Interviewer: The target is a DUF2513 domain-containing protein from Negativicoccus succinicivorans, possibly just one domain of it. The binder is a 94-residue minibinder. Here are both sequences.
Target: MRRDLDLIRQMLLLIEEQLPNGSGMCVADFASLNDDTAAICFHLELLYESGMIEAIPISALGIHDYRVERLTFTGCDYLDAVRDDNIWHATTERLKTVGSSAGLEVVKSLANNLTRAVLGI
Starting binder: KISRRARFIIELLIRFIAYLKENGNTKLIKALIRLMREIVPDSGFEDELEEVIDELKEEYGVDLDEDDDLDEEEREEIEKIARIIRRLIRRSSS

Structure prediction before any mutation:
Amino acid sequence: MRRDLDLIRQMLLLIEEQLPNGSGMCVADFASLNDDTAAICFHLELLYESGMIEAIPISALGIHDYRVERLTFTGCDYLDAVRDDNIWHATTERLKTVGSSAGLEVVKSLANNLTRAVLGI
Amino acid sequence: KISRRARFIIELLIRFIAYLKENGNTKLIKALIRLMREIVPDSGFEDELEEVIDELKEEYGVDLDEDDDLDEEEREEIEKIARIIRRLIRRSSS
Repeated sequence: MRRDLDLIRQMLLLIEEQLPNGSGMCVADFASLNDDTAAICFHLELLYESGMIEAIPISALGIHDYRVERLTFTGCDYLDAVRDDNIWHATTERLKTVGSSAGLEVVKSLANNLTRAVLGI
Repeated sequence: KISRRARFIIELLIRFIAYLKENGNTKLIKALIRLMREIVPDSGFEDELEEVIDELKEEYGVDLDEDDDLDEEEREEIEKIARIIRRLIRRSSS
């Protein structure tokens, strides 16, 4: 399964919005973004392995889930770079011209460069 | 009264029980309920967990004082669940 950069961004936004209420989040809490639970679980694994979330993996008895505890500093930093809709649209358009998937650090760097250009710095 | 973390843990245990029921694995249901009893002293929600254990014992008619003869794969699954639940109980603010 290929990583979906739009989904990653939306999942991080949802985590930021809902976790201050102290509930923790699992795969089901992302159903509004994508009803394919395998896709949500795959992306939670990516976010966990990349250090963007702190979570407890739950893999036993045919259940594959996560309890997401919080965004990490790395996760917050990435989200801040890609949060703005206009910056994100510009970022994804630039990524299409490269013609291949970029690592999340490259995506963050590109979004930050586009933000600097908008701010005139 | 019950914390959101404790509720999540109880609901997760019930999801594991439901999976085992759907697959007809009554031996692992009993083993999981026994695991829940072992967790009670360290859980921080002893009364709530004991209530759930009592309901499950009645529903499934299990005698927790009898050992089950679990094979290696079954034992591994119970140990995996035990590790997950203990991590969920553990405080992260140390």
Where do the two meet?

Designer: On the target, mostly along strands. I56, I58, A60, L61 and I63 offer a greasy surface, with the charged residues E54, D65, R67 and E69 around it and a loop carrying S23, G24 and C26 nearby. The binder covers this with helix 1 and helix 4. From helix 1, R4 meets S23, R5 pairs with E69, F8 packs on C26, I58 and R67, R15 pairs with D65, and L12, F16, Y19 and L20 cover greasy surface. From helix 4, E77 hydrogen-bonds to the backbone of L61, while I81, I84, R87 and L88 pack along the strands. Everything here, poses and outcomes alike, is computed by a structure prediction model; no experiment has tested it.

Interviewer: First candidate: R4L and R15E in helix 1, with E77I in helix 4. Is this variant going to bind the target worse?

Designer: Yes, far worse, by prediction. The model no longer settles on a trustworthy pose, so there are no new contacts to read. The old ones are R4 on S23, R15 on I63 and D65, and E77 on L61. One likely problem is that R15E sets an acid against the target's acidic D65, but three mutations came together and none can be singled out. The starting design stays the working design.

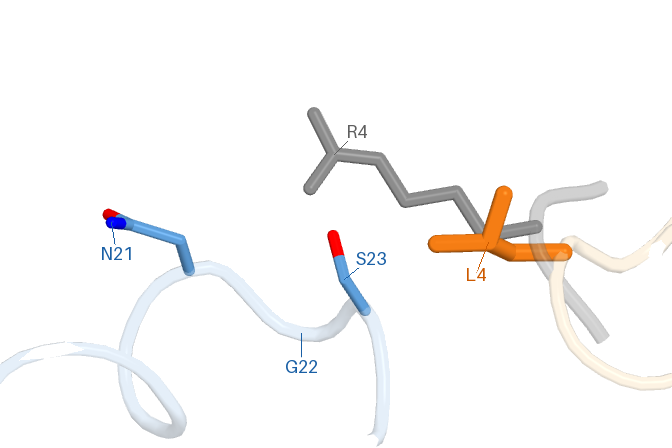
Close-up of R4L, with the old side chain gray, the new one orange and the target's N21, G22 and S23 blue; the variant is laid onto the earlier pose. These views use one predicted model apiece and draw its polar contacts as dashes; only those that persist from model to model count as bonds in the text.

Interviewer: Now R4E alone, at the same spot early in helix 1. How does that substitution alter the interaction between binder and target?

Designer: The interaction is enhanced, the model predicts. R4 packs on the target's S23 and hydrogen-bonds to it. E4 keeps the packing and adds a salt bridge with the target's R67. The likely reason is charge: an acid suits basic R67 better than another arginine does. In helix 4, R87 also gains a hydrogen bond to the backbone of A55 and R91 a salt bridge with E54, while L88 loses its packing on R67. R4E is carried forward.

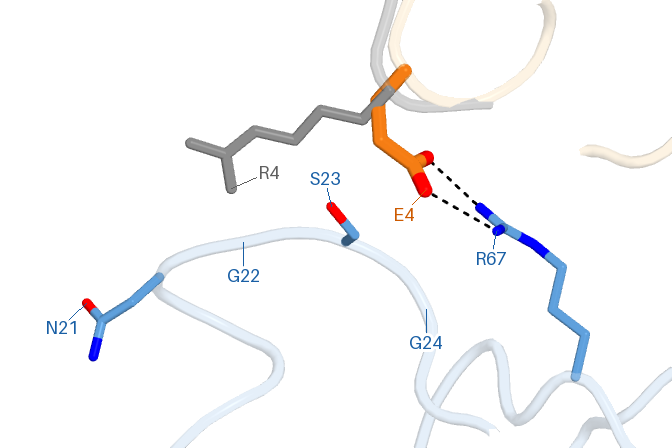
Close-up of R4E with the target's N21, G22, S23, G24 and R67.

Interviewer: Say we engineer E4L, I84L in helix 4 and S93W in the tail into the binder. Gain, loss, or no real change in binding?

Designer: A predicted loss. L4 only grazes S23 and gives up the salt bridge with R67, which a greasy side chain can't replace. L84 still packs on the target's I58, and W93 finds no lasting contact, just like S93. Elsewhere, R5 loses its pairing with E69 and E77 its hydrogen bond to L61, despite some new contacts from L88, R91 and S92. The loss belongs to the trio, and the working design keeps E4, I84 and S93.

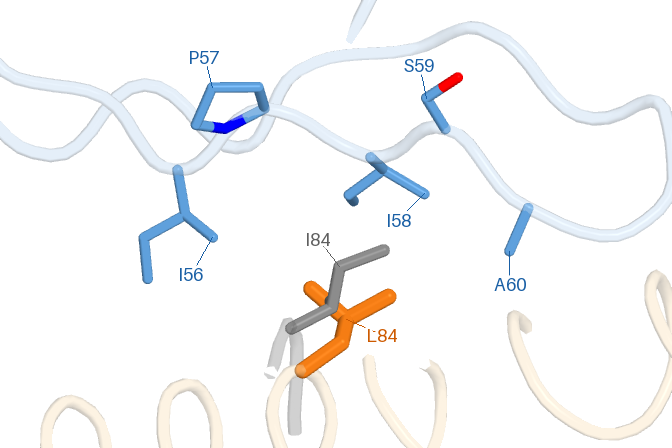
Close-up of I84L with the target's I56, P57, I58, S59 and A60.

Interviewer: Evaluate the effect of E59K, in helix 3, on the binder's affinity for the target.

Designer: No discernible effect is predicted. Neither E59 nor K59 touches the target, so reversing the charge there changes nothing visible at the interface. The working design is unchanged.

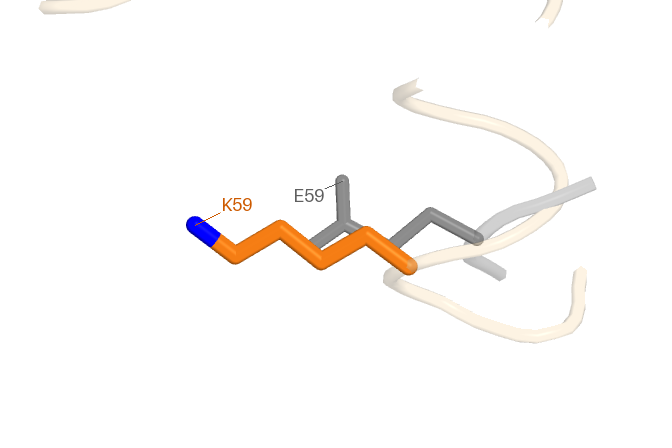
Close-up of E59K, with no target residue near enough to be drawn.

Interviewer: The next candidate combines F8Y in helix 1 with R87K and L88Y in helix 4. Is predicted binding higher or lower?

Designer: Much lower. The pose can't be trusted, so only the old contacts are known: F8 on C26, I58 and R67, R87 on I56 and the backbone of A55, and L88 on I56. F8Y and L88Y both bring a polar hydroxyl to largely greasy contacts, which may hurt, but the trio can't be untangled. None of it is kept.

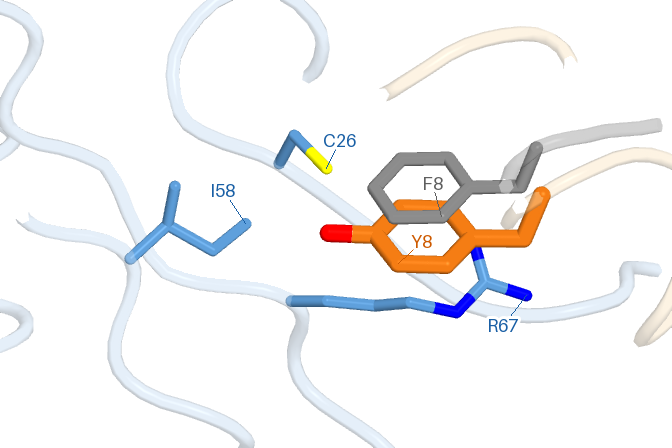
Close-up of F8Y with the target's C26, I58 and R67.

Interviewer: I84L by itself, then. Is it going to bind the target worse?

Designer: Yes, far worse, the model expects. The binder shifts, and L84 loses the contact I84 makes with I58. F8 also comes off C26, and R87 and R91 lose their polar contacts with A55 and E54. Leucine is as greasy as isoleucine but shaped differently, which may matter in a tight spot. Still, L84 kept its contact with I58 in the earlier trio, and the contacts don't explain why it fares worse alone. I84 stays.

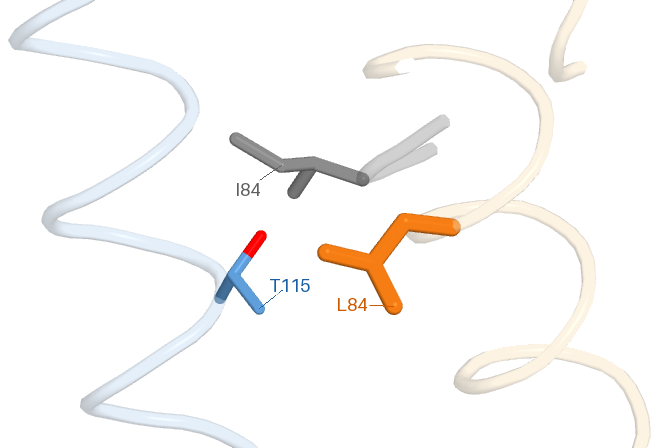
Close-up of I84L with the target's T115, the old binder laid onto the new pose.

Interviewer: Next come R5Q and F16H in helix 1, plus R91H near the end of the chain. How do they alter the interaction?

Designer: It is greatly diminished, by prediction, and no dependable pose comes out. In the working design, R5 pairs with E69, F16 packs on A60, L61 and I63, and R91 pairs with E54. F16H puts a more polar ring against a greasy patch, and R5Q removes a charge, so either could contribute. The set doesn't say which does, and all three are dropped.

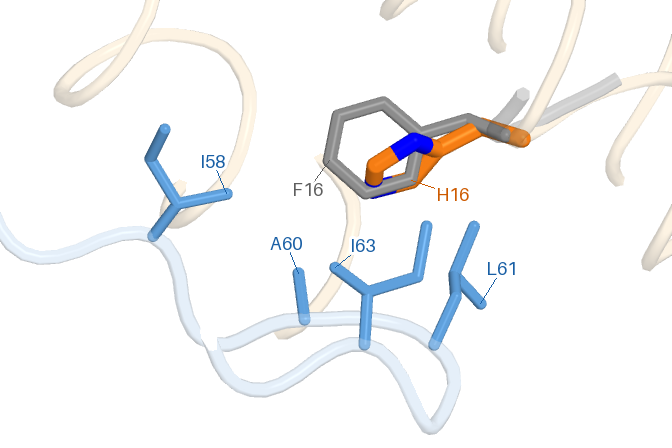
Close-up of F16H with the target's I58, A60, L61 and I63, the variant laid onto the earlier pose.

Interviewer: Say we engineer F8W alone into helix 1. Gain, loss, or no real change?

Designer: No real change, in the model's estimate. W8 still packs on I58 and R67 and adds a hydrogen bond from its side chain to the backbone of G24. Against that, the packing on C26 goes, and R91 no longer packs on E69. Gains and losses probably offset each other. F8 remains in the working design.

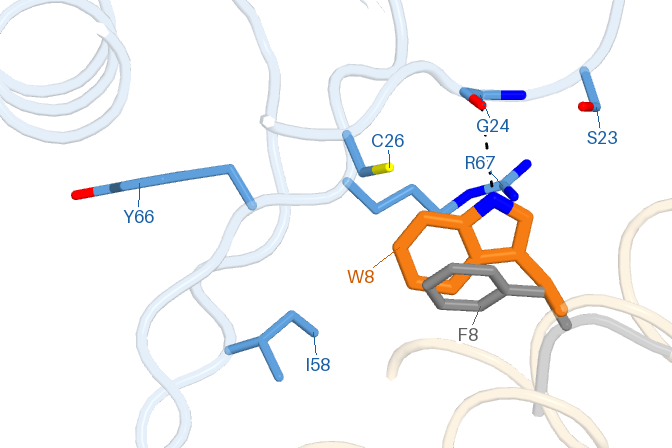
Close-up of F8W with the target's S23, G24, C26, I58, Y66 and R67.

Interviewer: What about F8W with R5D, also in helix 1, and I81A in helix 4? Evaluate the effect on affinity.

Designer: Affinity is predicted to decrease sharply, and the pose is unreliable. F8W alone was neutral, so suspicion falls on the other two or on the combination. R5D swaps the partner of acidic E69 for another acid, and I81A shrinks a side chain that packs on A60 and L61. Which matters more is open, and the working design stands.

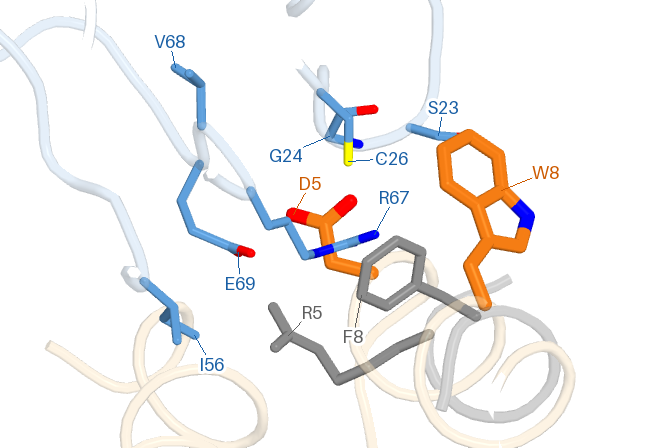
Close-up of F8W and R5D with the target's S23, G24, C26, I56, R67, V68 and E69, the variant laid onto the earlier pose.

Interviewer: Now F8W with I81V and R87K, both in helix 4. Is binding higher or lower?

Designer: Higher, by prediction. W8 again bonds to the backbone of G24 and packs on I58 and R67. V81 keeps L61 but lets go of A60, and K87 keeps I56 but loses its hydrogen bond to A55. E4 gains a hydrogen bond to the backbone of G24, and L88 packs on R67 again. Since F8W alone was neutral, the gain needs I81V, R87K or the combination, and the contacts don't say which. All three mutations join R4E in the working design.

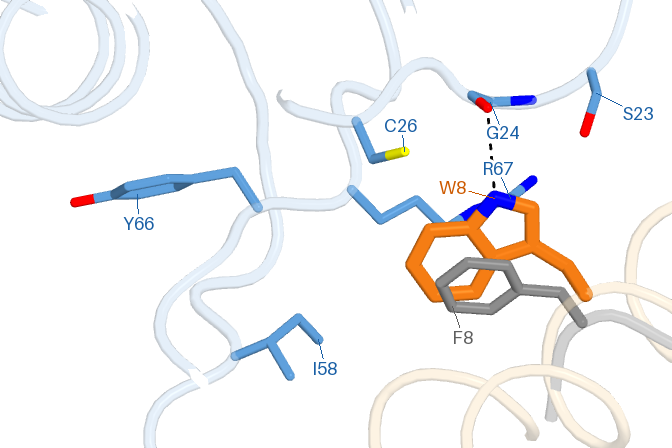
Close-up of F8W with the target's S23, G24, C26, I58, Y66 and R67.

Interviewer: D42G is in helix 2, away from the target. Is that variant going to bind worse?

Designer: Yes, far worse, according to the prediction. Neither D42 nor G42 touches the target, yet the binder shifts. E4 loses the backbone of G24, R15 its packing on I63, and L88 its packing on R67. Glycine is flexible and tends to weaken helices, so the damage may come through the binder's own fold. D42 stays.

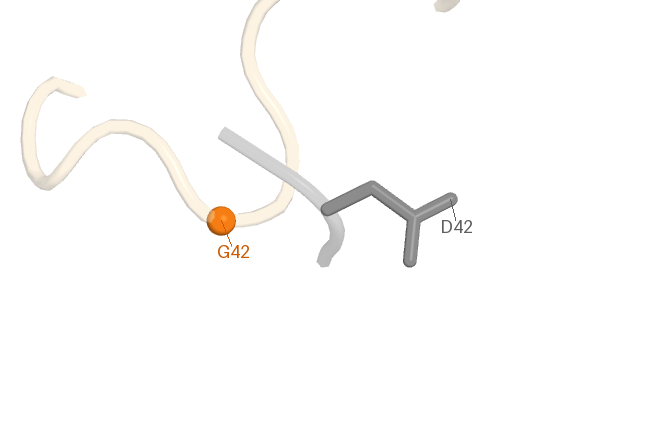
Close-up of D42G, the old binder laid onto the new pose, with no target residue near enough to be drawn.

Interviewer: R5D on its own: how does it alter the interaction?

Designer: It is diminished, the model predicts. R5 pairs with E69, although it also sits near the like-charged R67. D5 pairs with R67 instead and gives up E69. Meanwhile, E4 loses its contacts with S23 and G24. R67 already had an acidic partner in E4, so a second acid probably adds little while leaving E69 unpaired. R5 is kept.

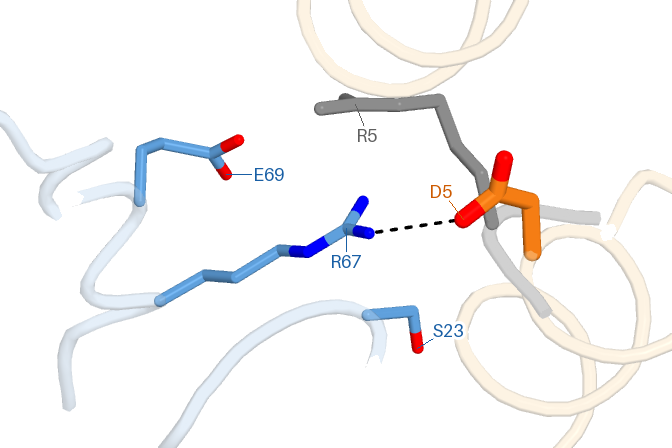
Close-up of R5D with the target's S23, R67 and E69.

Interviewer: Say we add E46K and E55R, both in helix 3, to R5D. Gain, loss, or no real change?

Designer: A loss, again by prediction. D5 makes the same trade of E69 for R67, and E4 again loses S23 and G24. Positions 46 and 55 touch nothing on the target before or after. R5D alone also lost, so it may well account for this result, and there is no sign that the added positive charges rescue it. The working design holds.

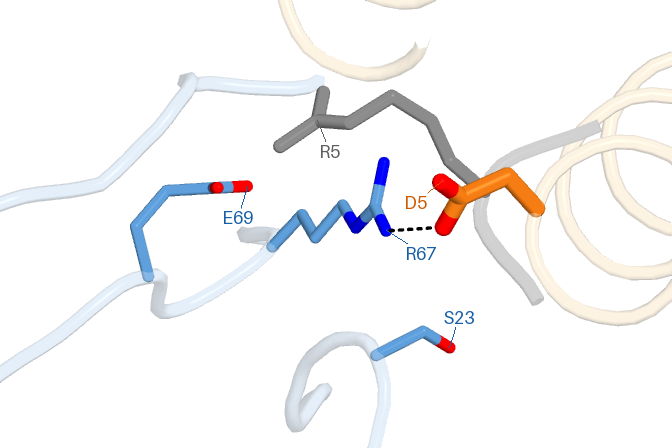
Close-up of R5D with the target's S23, R67 and E69.

Interviewer: And R5D with I53L in helix 3 and R91S near the chain's end? Evaluate the effect on affinity.

Designer: A large predicted decrease, with no pose worth interpreting. R5D is a loss by itself, but this drop is bigger. I53 doesn't touch the target, and R91 now only brushes E54, I56 and E69, so the contacts don't explain the extra damage. Nothing is carried forward.

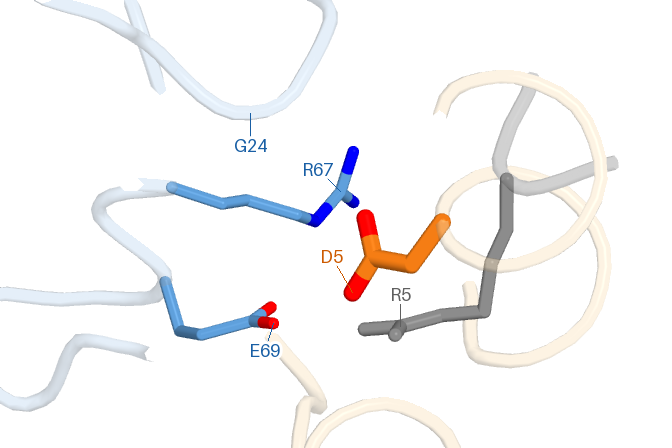
Close-up of R5D with the target's G24, R67 and E69, the variant laid onto the earlier pose.

Interviewer: Take R91S alone. Is binding higher or lower?

Designer: Neither; it is predicted to be essentially the same. R91 makes only glancing contact with E54, I56 and E69, and S91 still grazes the last two. With so little contact to begin with, trimming the side chain probably costs little. The working design keeps R91.

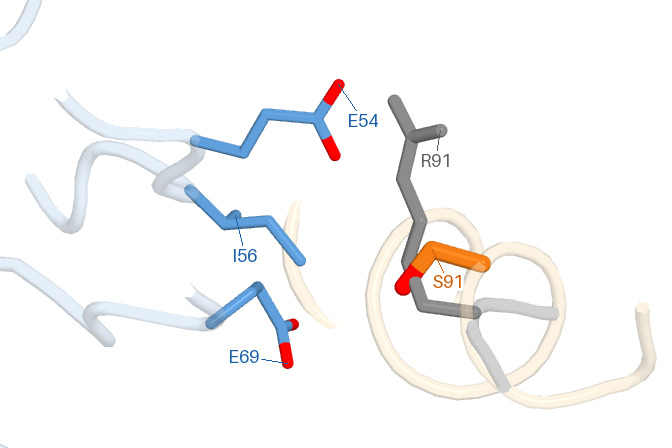
Close-up of R91S with the target's E54, I56 and E69.

Interviewer: E79D, in helix 4, keeps the charge and shortens the side chain. Is it going to bind worse?

Designer: Yes, far worse, in the model's view. Neither residue touches the target, but the pose shifts. Aspartate generally suits the middle of a helix less well than glutamate, so a disturbed helix 4 is a possible cause; the contacts themselves don't show one. E79 stays.

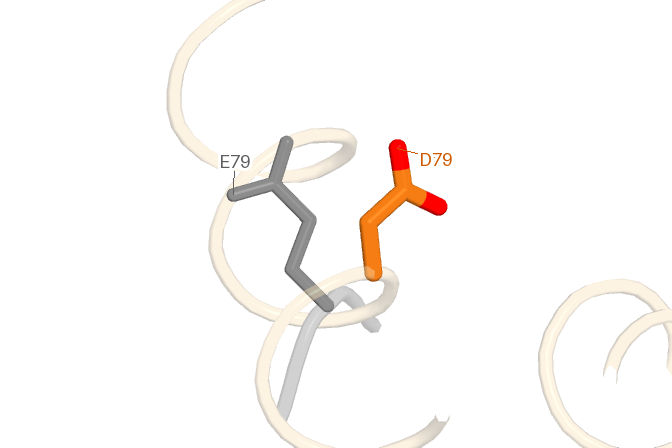
Close-up of E79D, the old binder laid onto the new pose, with no target residue near enough to be drawn.

Interviewer: So which design ends up best?

Designer: The one carrying R4E, F8W, I81V and R87K, predicted to be far better than the start, with a confident interface.
Final binder: KISERARWIIELLIRFIAYLKENGNTKLIKALIRLMREIVPDSGFEDELEEVIDELKEEYGVDLDEDDDLDEEEREEIEKVARIIRKLIRRSSS

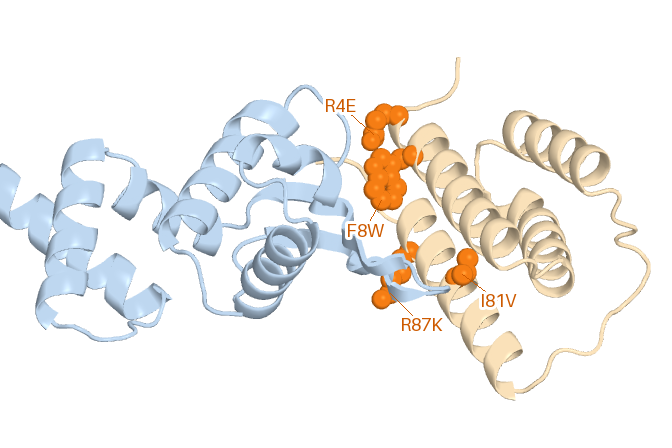
The whole final complex, target pale blue and binder pale orange, with the side chains that differ from the start as orange spheres.

Interviewer: What does this target want from a binder?

Designer: The predictions favor matching charges around a greasy center. At position 4, they favor an acid that can reach R67 and the S23–G24 loop; arginine did less well, and leucine appeared only in losing sets. At position 5, they favor arginine facing E69, since aspartate lost even alone. R15, facing D65, looks worth keeping, though it was changed only within a losing trio.

For the greasy surface, position 8 wants a large aromatic. Phenylalanine and tryptophan scored alike on their own, and tryptophan belongs to the best set. Position 84 favors isoleucine over leucine. Valine works at 81 and lysine at 87, at least in that set. F16, E77 and L88 contact the target, but their replacements were tried only in losing groups, so their individual importance is unproven. L12, Y19 and L20 also pack there and were never varied.

As for what to avoid: an acid at position 5, and probably polar swaps in the greasy center. Positions far from the target need care too. E59K was harmless, but D42G and E79D were predicted to be very costly without touching the target at all. A binder also has to hold its own helices in place.